# Mutating a nanobody against elongation factor Tu

The target, bacterial elongation factor Tu: MLRGTKREEVERGQVLAKPGSITPHTHFTGEVYVLSKEEGGRHTPFFNNYRPQFYFRTTDVTGAIELPKDKEMVMPGDNVTITVKLIAPIAMEEGLRFAIREGGRTVGAGVVSKIIE

The starting nanobody, numbered sequentially along its chain: QVQLQESGGGLVMTGGSLRLSCAVSGRTSTLRTYAWFRQAPGKEREFVSGMATLIDKTYSADSVKDRFTISRDKTKNTVYLQMNSLKPEDTAVYYCAAATKVLGLRVTKPSLYDYWGQGTQVTVSS

In silico complex, binder last:
């Protein structure tokens, strides 16, 4: 019976990173502000499974948004906590800032509040 | 647990310039909106200029739009108000304020700000 060999331990053993370094993830929660129409954002609300681009540093990555259970939609001008599943991993840590974009246009902004996976 | 402290006020001639500073200390990582308000004698406190750092937007009252510029130095945790082409009607106590949420167009509402400085007097003379 093999013990002590987990993916997490192998990953740490492979990485020459210092404590507190950023690691790649696809699944997180973010605290987001959605730009109003007057601020150059969306003209309409968005719903569960909205798939914009998430802009981290210099990279756009598509991700699916999951809204809180008690929220059917998000209006332009709202502050909201969302859950995001990116289609590709991005190096991140809690507090990392990101933009939410549609076709290169910023429609929201946020910070990573919790890393899930 | 955030503290705001304004400085840089004083007496200046009409047409002159001043730069106000707002030193921000404490738990600053939670702050999303910074603004300047002012209150002249006998008047209500009014919005001057604000910024939301997460969305790179600035907002200004029409009366100061082309004359005053808000900015921030992240490394010094300091918010500035550059005031150019000053007029006697700009005479007021200027207050720095901060909020833990992005306020968007509601940036003009004093009741939405969580933290306030003590104010710094600006007097513009003829």
């Amino acid at each position: 019976m093999l013990r002590g060999t987990k993916r997490e331990e192998v990953e740490r053993g492979q990485v020459l990173a210092k404590p507190g370094s950023i690691t790649p993830h696809t699944h997180f929660t973010g605290e987001v502000y959605v730009l109003s129409k007057e601020e150059g954002g969306r003209h309409t609300p968005f719903f569960n499974n909205y798939r914009p681009q998430f802009y981290f540093r210099t990279t756009d990555v598509t991700g699916a948004i999951e809204l809180p259970k008690d929220k059917e939609m998000v209006m332009p001008g709202d502050n909201v906590t969302i859950t995001v599943k990116l289609i590709a991993p991005i190096a991140m840590e809690e507090g990392l800032r990101f933009a939410i974009r549609e076709g290169g246009r910023t429609v929201g902004a946020g910070v990573v509040s919790k890393i899930i996976e | 647990q955030v503290q705001l402290q304004e400085s840089g006020g004083g007496l200046v001639m009409t047409g002159g310039s001043l730069r106000l500073s707002c030193a921000v200390s404490g738990r600053t990582s939670t702050l999303r909106t910074y603004a300047w308000f002012r209150q002249a004698p006998g008047k209500e406190r009014e919005f001057v200029s604000g910024m939301a750092t997460l969305i790179d937007k600035t907002y200004s009252a029409d009366s100061v739009k082309d004359r005053f510029t808000i900015s921030r130095d992240k490394t010094k945790n300091t918010v500035y108000l550059q005031m150019n082409s000053l007029k006697p009607e700009d005479t007021a106590v200027y207050y720095c304020a901060a909020a833990t949420k992005v306020l968007g167009l509601r940036v003009t509402k004093p009741s939405l700000y969580d933290y306030w400085g003590q104010g710094t007097q600006v007097t513009v003379s003829s």

Every structure and binding change here comes from a model's prediction, and none is measured.

1. Problem: True or false: Ala52Met + Val102Ser + Gly104Ser makes the nanobody a weaker binder. Solution: False; predicted binding barely shifts. In CDR3, Ser104 hydrogen-bonds to target Tyr33 and Glu39, which glycine only grazed, and Ser102 keeps valine's contacts with target Tyr33 and Asn79. Met52 in CDR2 hardly reaches the target. Losses elsewhere, including binder Lys57's hydrogen bond to the target's Glu39 backbone, may cancel the gains. The starting design remains the reference.

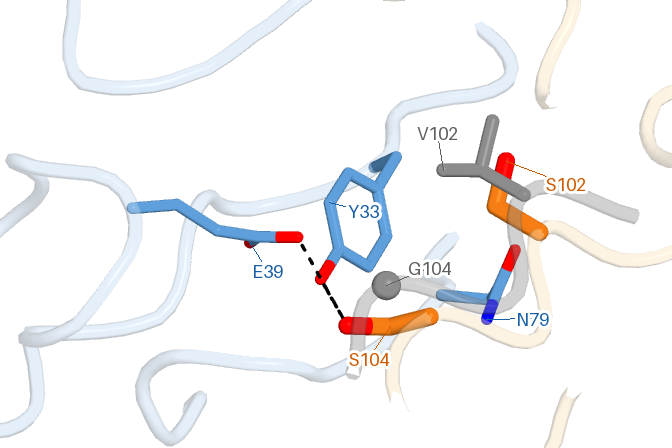
Val102Ser and Gly104Ser near target Tyr33, Glu39 and Asn79, with old side chains gray, new ones orange and target residues blue. The close-ups each come from a single predicted structure, whose polar contacts are dashed; the discussion ignores those that don't recur across predictions.

2. Problem: Is the Leu54Ile + Tyr59Phe + Val102Leu + Leu105Pro variant expected to keep, gain or lose binding? Solution: It is likely to lose a great deal, and the model cannot place it reliably. In the reference, CDR2's Leu54 rests against target Arg97, and Tyr59 hydrogen-bonds to target Glu39. Phenylalanine lacks the hydroxyl for that bond, while proline may distort CDR3 where Leu105 meets target Glu38. The mutations are dropped.

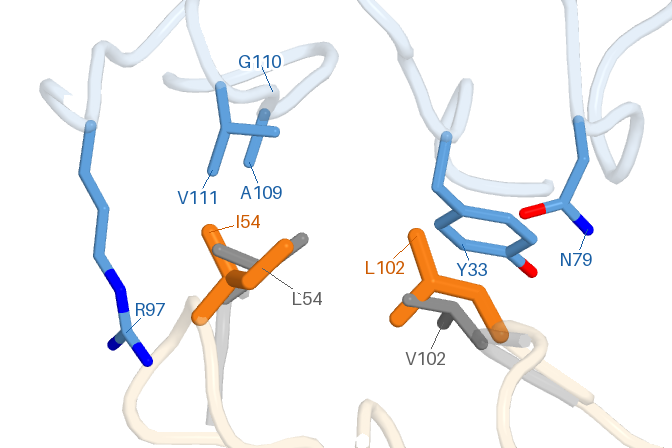
Leu54Ile and Val102Leu laid onto the reference pose, near target Tyr33, Asn79 and Arg97.

3. Problem: Is binding preserved, improved or reduced following Tyr59Lys + Val102Ile + Gly104Met? Solution: Greatly reduced in the prediction, with no dependable binding mode. Lysine could in principle pair with target Glu39, but it gives up tyrosine's rigid ring. The other two mutations add bulk beside target Tyr33, so crowding is one possible cause. The reference stands.

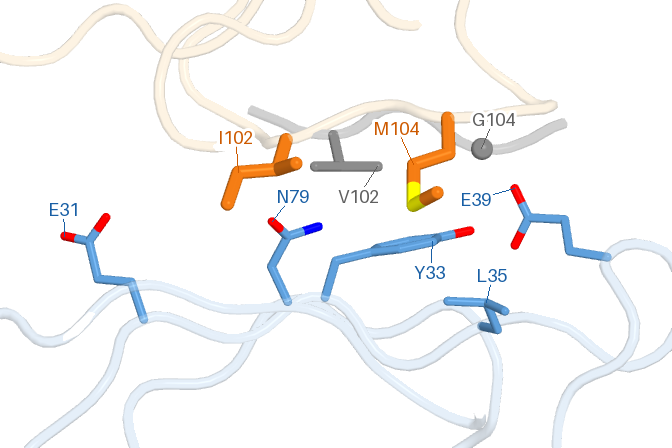
Val102Ile and Gly104Met near target Tyr33, Glu39 and Asn79.

4. Problem: How is binding affected by Ile55Leu + Lys57Asn + Arg106Tyr? Solution: Very negatively, the model predicts, and the binder's position becomes uncertain. CDR2's Ile55 lies against target Tyr33 and Leu35, where leucine would present a different shape. Asn57 is shorter than the lysine that reaches target Glu39, and it has no charge. CDR3's Arg106 only skims the target to begin with. Nothing carries forward.

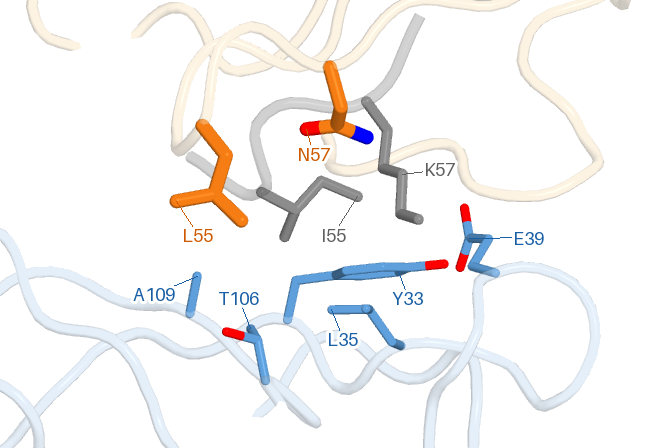
Ile55Leu and Lys57Asn laid onto the reference pose, near target Tyr33, Leu35 and Glu39.

5. Problem: May I ask whether Thr53Asp + Ile55Gln + Lys57Asn reduces how well the binder holds on? Solution: Yes, the predicted hold is much reduced, and no convincing complex emerges. Asp53 might seem a good partner for nearby target Arg97. However, Gln55 brings a polar amide to the hydrophobic patch at target Tyr33 and Leu35, and the lysine beside target Glu39 is gone again. The reference is unchanged.

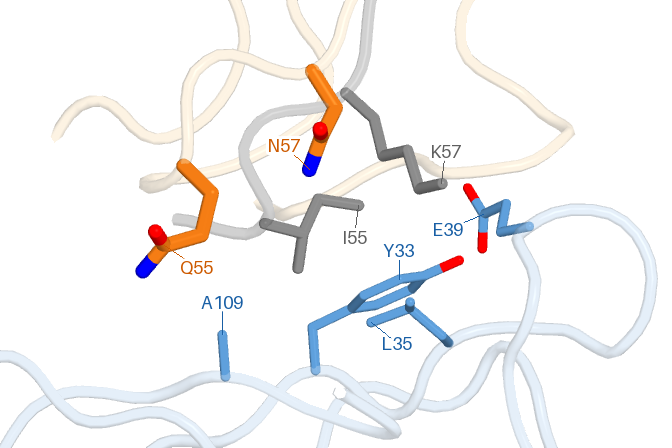
Ile55Gln and Lys57Asn laid onto the reference pose, near target Tyr33, Leu35 and Glu39.

6. Problem: So if I introduce Arg32Asn + Lys101Asn + Val102Thr + Gly104Asn, does binding go down? Solution: Yes, predicted binding drops steeply, leaving no trustworthy pose. Arg32 in CDR1 and Lys101 in CDR3 make only glancing contacts, so the old interface says little about why. Removing their positive charges may matter on a surface bearing target Glu31 and Glu39. This variant is set aside.

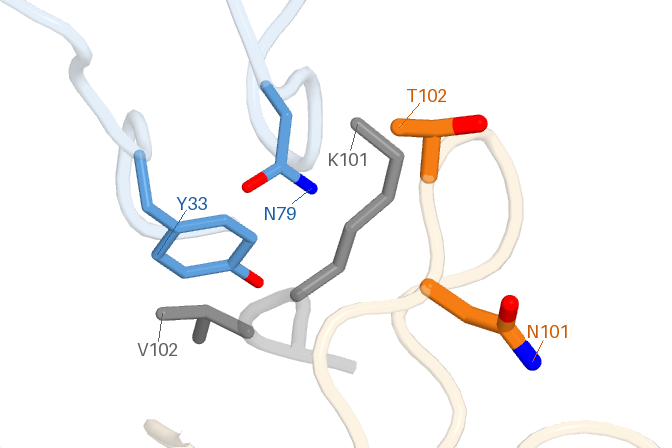
Val102Thr and Lys101Asn laid onto the reference pose, near target Tyr33 and Asn79.

7. Problem: True or false: Tyr59His + Lys101Leu + Val102Asn + Leu105Arg weakens binding. Solution: True; it is predicted to be far weaker, without a reliable fit. Histidine may be too short to reproduce Tyr59's bond to target Glu39. Polar side chains also replace the binder's nonpolar contacts with target Tyr33 and Glu38, and Lys101 loses its charge. The causes cannot be separated, and the reference stays.

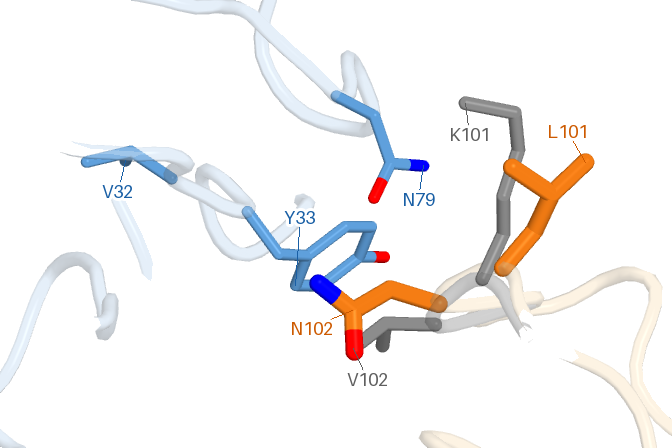
Val102Asn and Lys101Leu laid onto the reference pose, near target Val32, Tyr33 and Asn79.

8. Problem: Should we expect Tyr59Met + Gly104Ile + Arg106Lys to keep, gain or lose binding? Solution: It is likely to lose binding. Ile104 gains packing against target Tyr33 and Glu39, but neither Met59 nor Lys106 keeps a lasting contact. Target Glu39 loses its hydrogen bonds to binder residues 57 and 59, and isoleucine's side chain cannot replace them. That exchange may explain the decline, and the mutations are discarded.

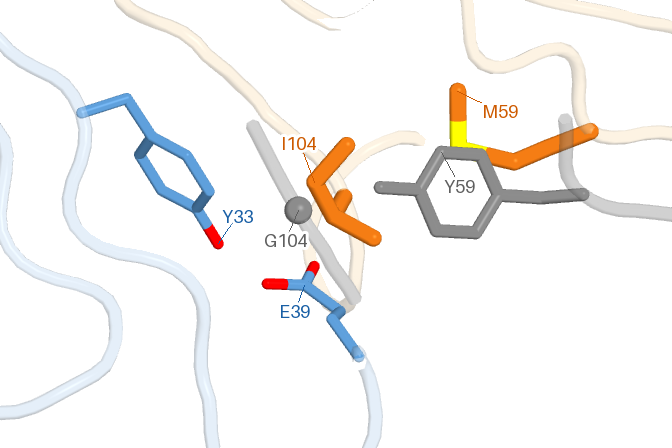
Gly104Ile and Tyr59Met near target Tyr33 and Glu39.

9. Problem: Does Thr53Ser + Tyr59Gln + Val102Ile leave binding preserved, improved or reduced? Solution: Sharply reduced, by the model's estimate, with the pose in doubt. Ser53 removes a methyl group near target Arg97, and Ile102 adds one beside target Tyr33. Gln59 can form hydrogen bonds but lacks tyrosine's ring and reach. Every variant so far that replaces Tyr59 fares worse, though none changes it alone. The reference holds.

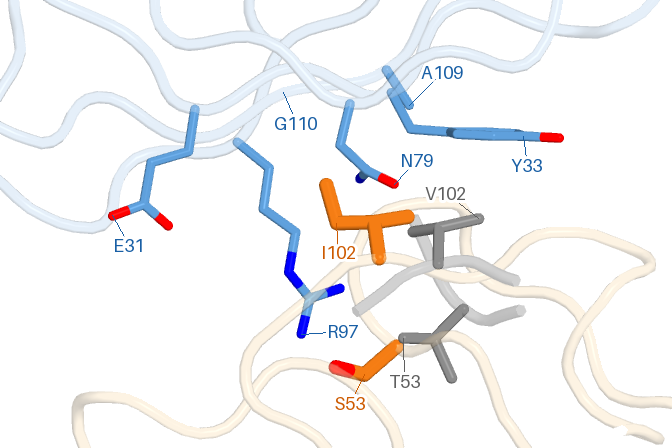
Val102Ile and Thr53Ser near target Tyr33, Asn79 and Arg97.

10. Problem: What happens to binding with Ile55Thr + Lys57Arg + Tyr59Trp? Solution: It suffers badly in the prediction, which finds no credible docking. Threonine keeps isoleucine's branching but offers target Tyr33 and Leu35 less hydrophobic surface. Arg57 and Trp59 are both bulkier than the residues that bond to target Glu39, so preserving charge and aromatic character may not be enough. None is kept.

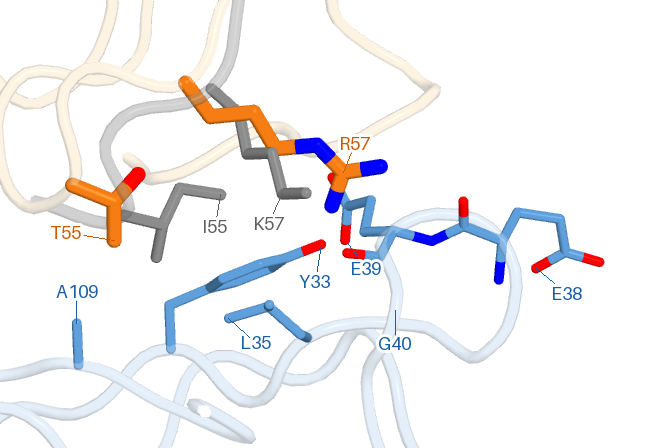
Ile55Thr and Lys57Arg laid onto the reference pose, near target Tyr33, Leu35 and Glu39.

11. Problem: Might Ile55Val + Thr100Lys + Gly104Ser + Val107Ile loosen the binder's hold? Solution: No, the predicted hold becomes firmer. The smaller Val55 stays against target Tyr33 and lets go of Leu35. Ser104 packs against the same tyrosine and hydrogen-bonds to target Glu39, while binder Lys57 and Tyr59 release that glutamate. CDR2 now grips target Arg97 through the backbones of Thr53 and Leu54 and a salt bridge from Asp56, which plausibly helps. Lys100 and Ile107 have no stable contacts. All four mutations enter the new reference.

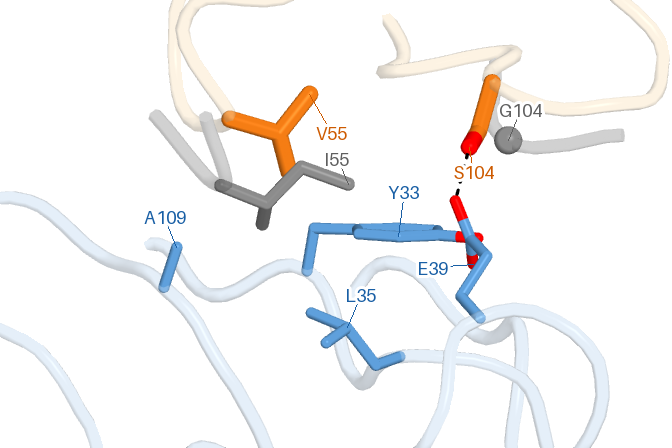
Ile55Val and Gly104Ser near target Tyr33, Leu35 and Glu39.

12. Problem: If I add Val102Ser + Thr108Lys + Ser111Lys, does binding go down? Solution: Yes, predicted binding drops. Ser102 retains valine's packing against target Tyr33 and its backbone hydrogen bond to target Asn79. CDR3 positions 108 and 111 make no lasting target contact before or after, so the contacts do not explain the loss. The design from step 11 remains the reference.

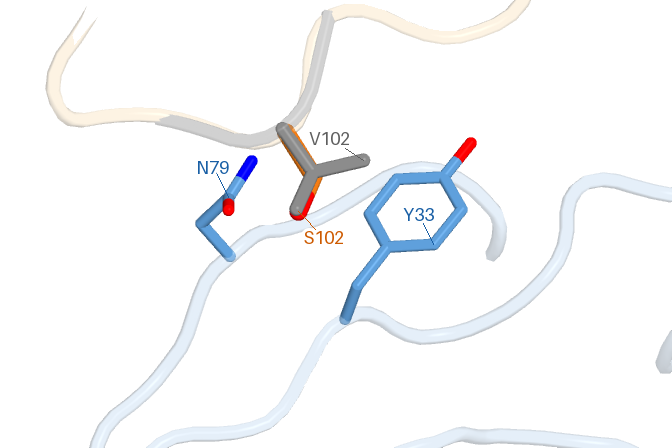
Val102Ser near target Tyr33 and Asn79.

13. Problem: True or false: Arg32Pro + Ser104Ile + Leu105Asp makes a weaker binder. Solution: True, much weaker as modelled, and its placement is unreliable. Proline removes the salt bridge that binder Arg32 forms with target Glu31 in this reference. Ile104 cannot make serine's hydrogen bond to target Glu39, and Asp105 puts a negative charge where leucine touches that same glutamate, inviting repulsion. The variant is dropped.

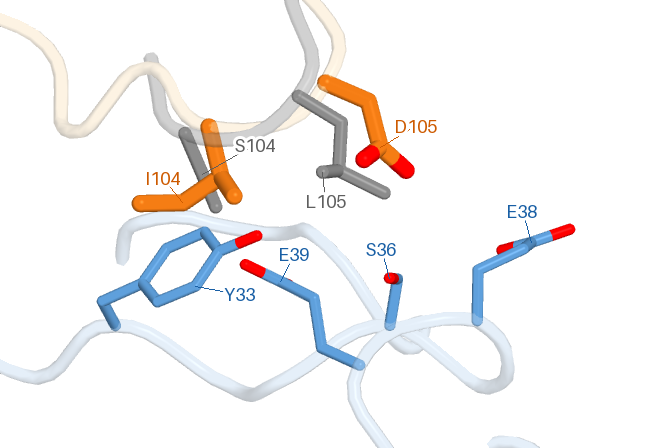
Ser104Ile and Leu105Asp laid onto the reference pose, near target Tyr33, Glu38 and Glu39.

14. Problem: Is Arg32Ile + Val102Ser + Leu105Lys expected to keep, gain or lose binding? Solution: It is likely to gain binding, in a shifted pose. Ile32 trades the salt bridge with target Glu31 for hydrophobic packing against target Val111. Ser102 leaves target Tyr33 to nestle against and hydrogen-bond with target Asn79, while Lys105 loses leucine's contact with target Glu39. CDR1's Ser29 and Thr30 now reach the target's loop at Glu94. Binder Thr53 gains a hydrogen bond to target Arg97 as Asp56 loses its salt bridge. Since Ser102 also appears in steps 1 and 12 without a gain, the benefit probably depends on the combination. This becomes the reference.

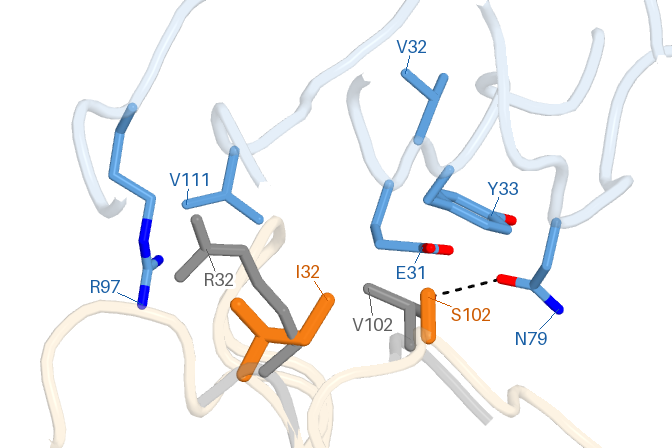
Val102Ser and Arg32Ile near target Glu31, Asn79 and Val111, with the old binder laid onto the new pose.

15. Problem: Is binding preserved, improved or reduced after Leu54Pro + Ser102Asn + Ser104Gly? Solution: Heavily reduced in the prediction, with no secure pose. Leu54 now sits among target Val32, Arg97, Ala109 and Gly110, a space proline would probably fill poorly. Both serines hydrogen-bond to target Asn79; glycine has no hydroxyl to offer, and asparagine may be too large. The design from step 14 stays.

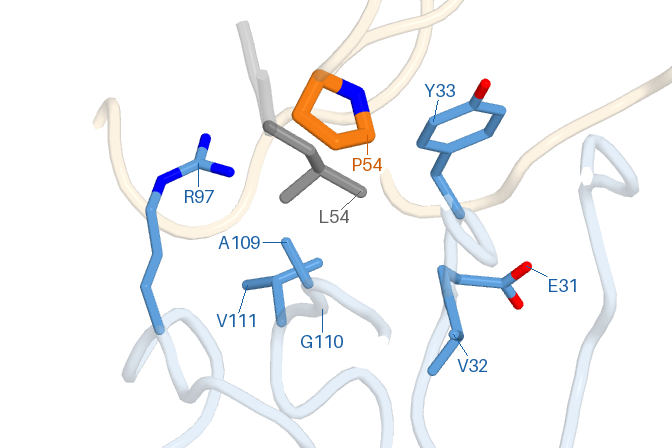
Leu54Pro near target Val32, Arg97, Ala109 and Gly110.

16. Problem: How does binding respond to Ala52Met + Lys100Arg + Tyr113Phe? Solution: Positively, according to the prediction. Methionine's long, flexible side chain reaches the ring of target Tyr33, which alanine does not, and binder Lys57 gains a hydrogen bond to that tyrosine. Met52 only brushes it in step 1, so the shifted pose may make the difference. Arg100 grazes target Glu31 as lysine does, and CDR3's Phe113 has no steady contact. All three mutations carry forward, with the credit undivided.

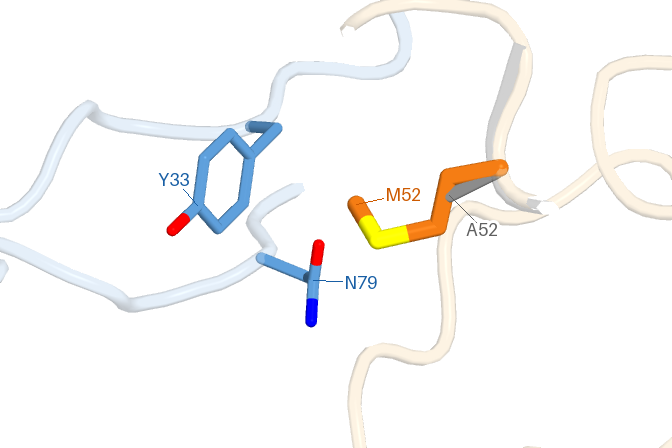
Ala52Met near target Tyr33 and Asn79.

The design from step 16 is the best overall, with a confidently modelled interface and predicted binding far better than at the start: QVQLQESGGGLVMTGGSLRLSCAVSGRTSTLITYAWFRQAPGKEREFVSGMMTLVDKTYSADSVKDRFTISRDKTKNTVYLQMNSLKPEDTAVYYCAAARKSLSKRITKPSLFDYWGQGTQVTVSS

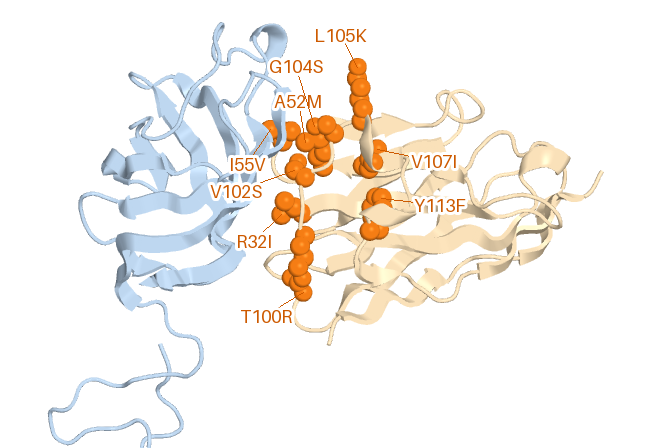
The final complex, with the target pale blue, the binder pale orange and side chains that differ from the start as orange spheres.

On this target, the predictions favor nonpolar side chains against the strands: binder Met52 and Val55 on target Tyr33, Ile32 on target Val111, and Leu54 among target Val32, Arg97, Ala109 and Gly110. They also favor small hydroxyl-bearing residues, with binder Ser102 and Ser104 bonding to target Asn79, Thr53 to target Arg97, and Ser29 to the target's Glu94 backbone. Positive side chains meet the target's glutamates: binder Arg27 pairs with Glu94, Lys57 with Glu39, and Lys101 with Glu31 while also bonding to target Thr81.

The predictions disfavor variants with polar residues at binder position 55, side chains larger than valine at 102 or serine at 104, proline in the contact loops, or an acid beside target Glu39. Replacing binder Leu54, Lys57, Tyr59 or Lys101 also accompanies a predicted loss every time, although Tyr59 makes no notable contact in the final complex. Every step changes several residues together, so these preferences are inferences from combinations.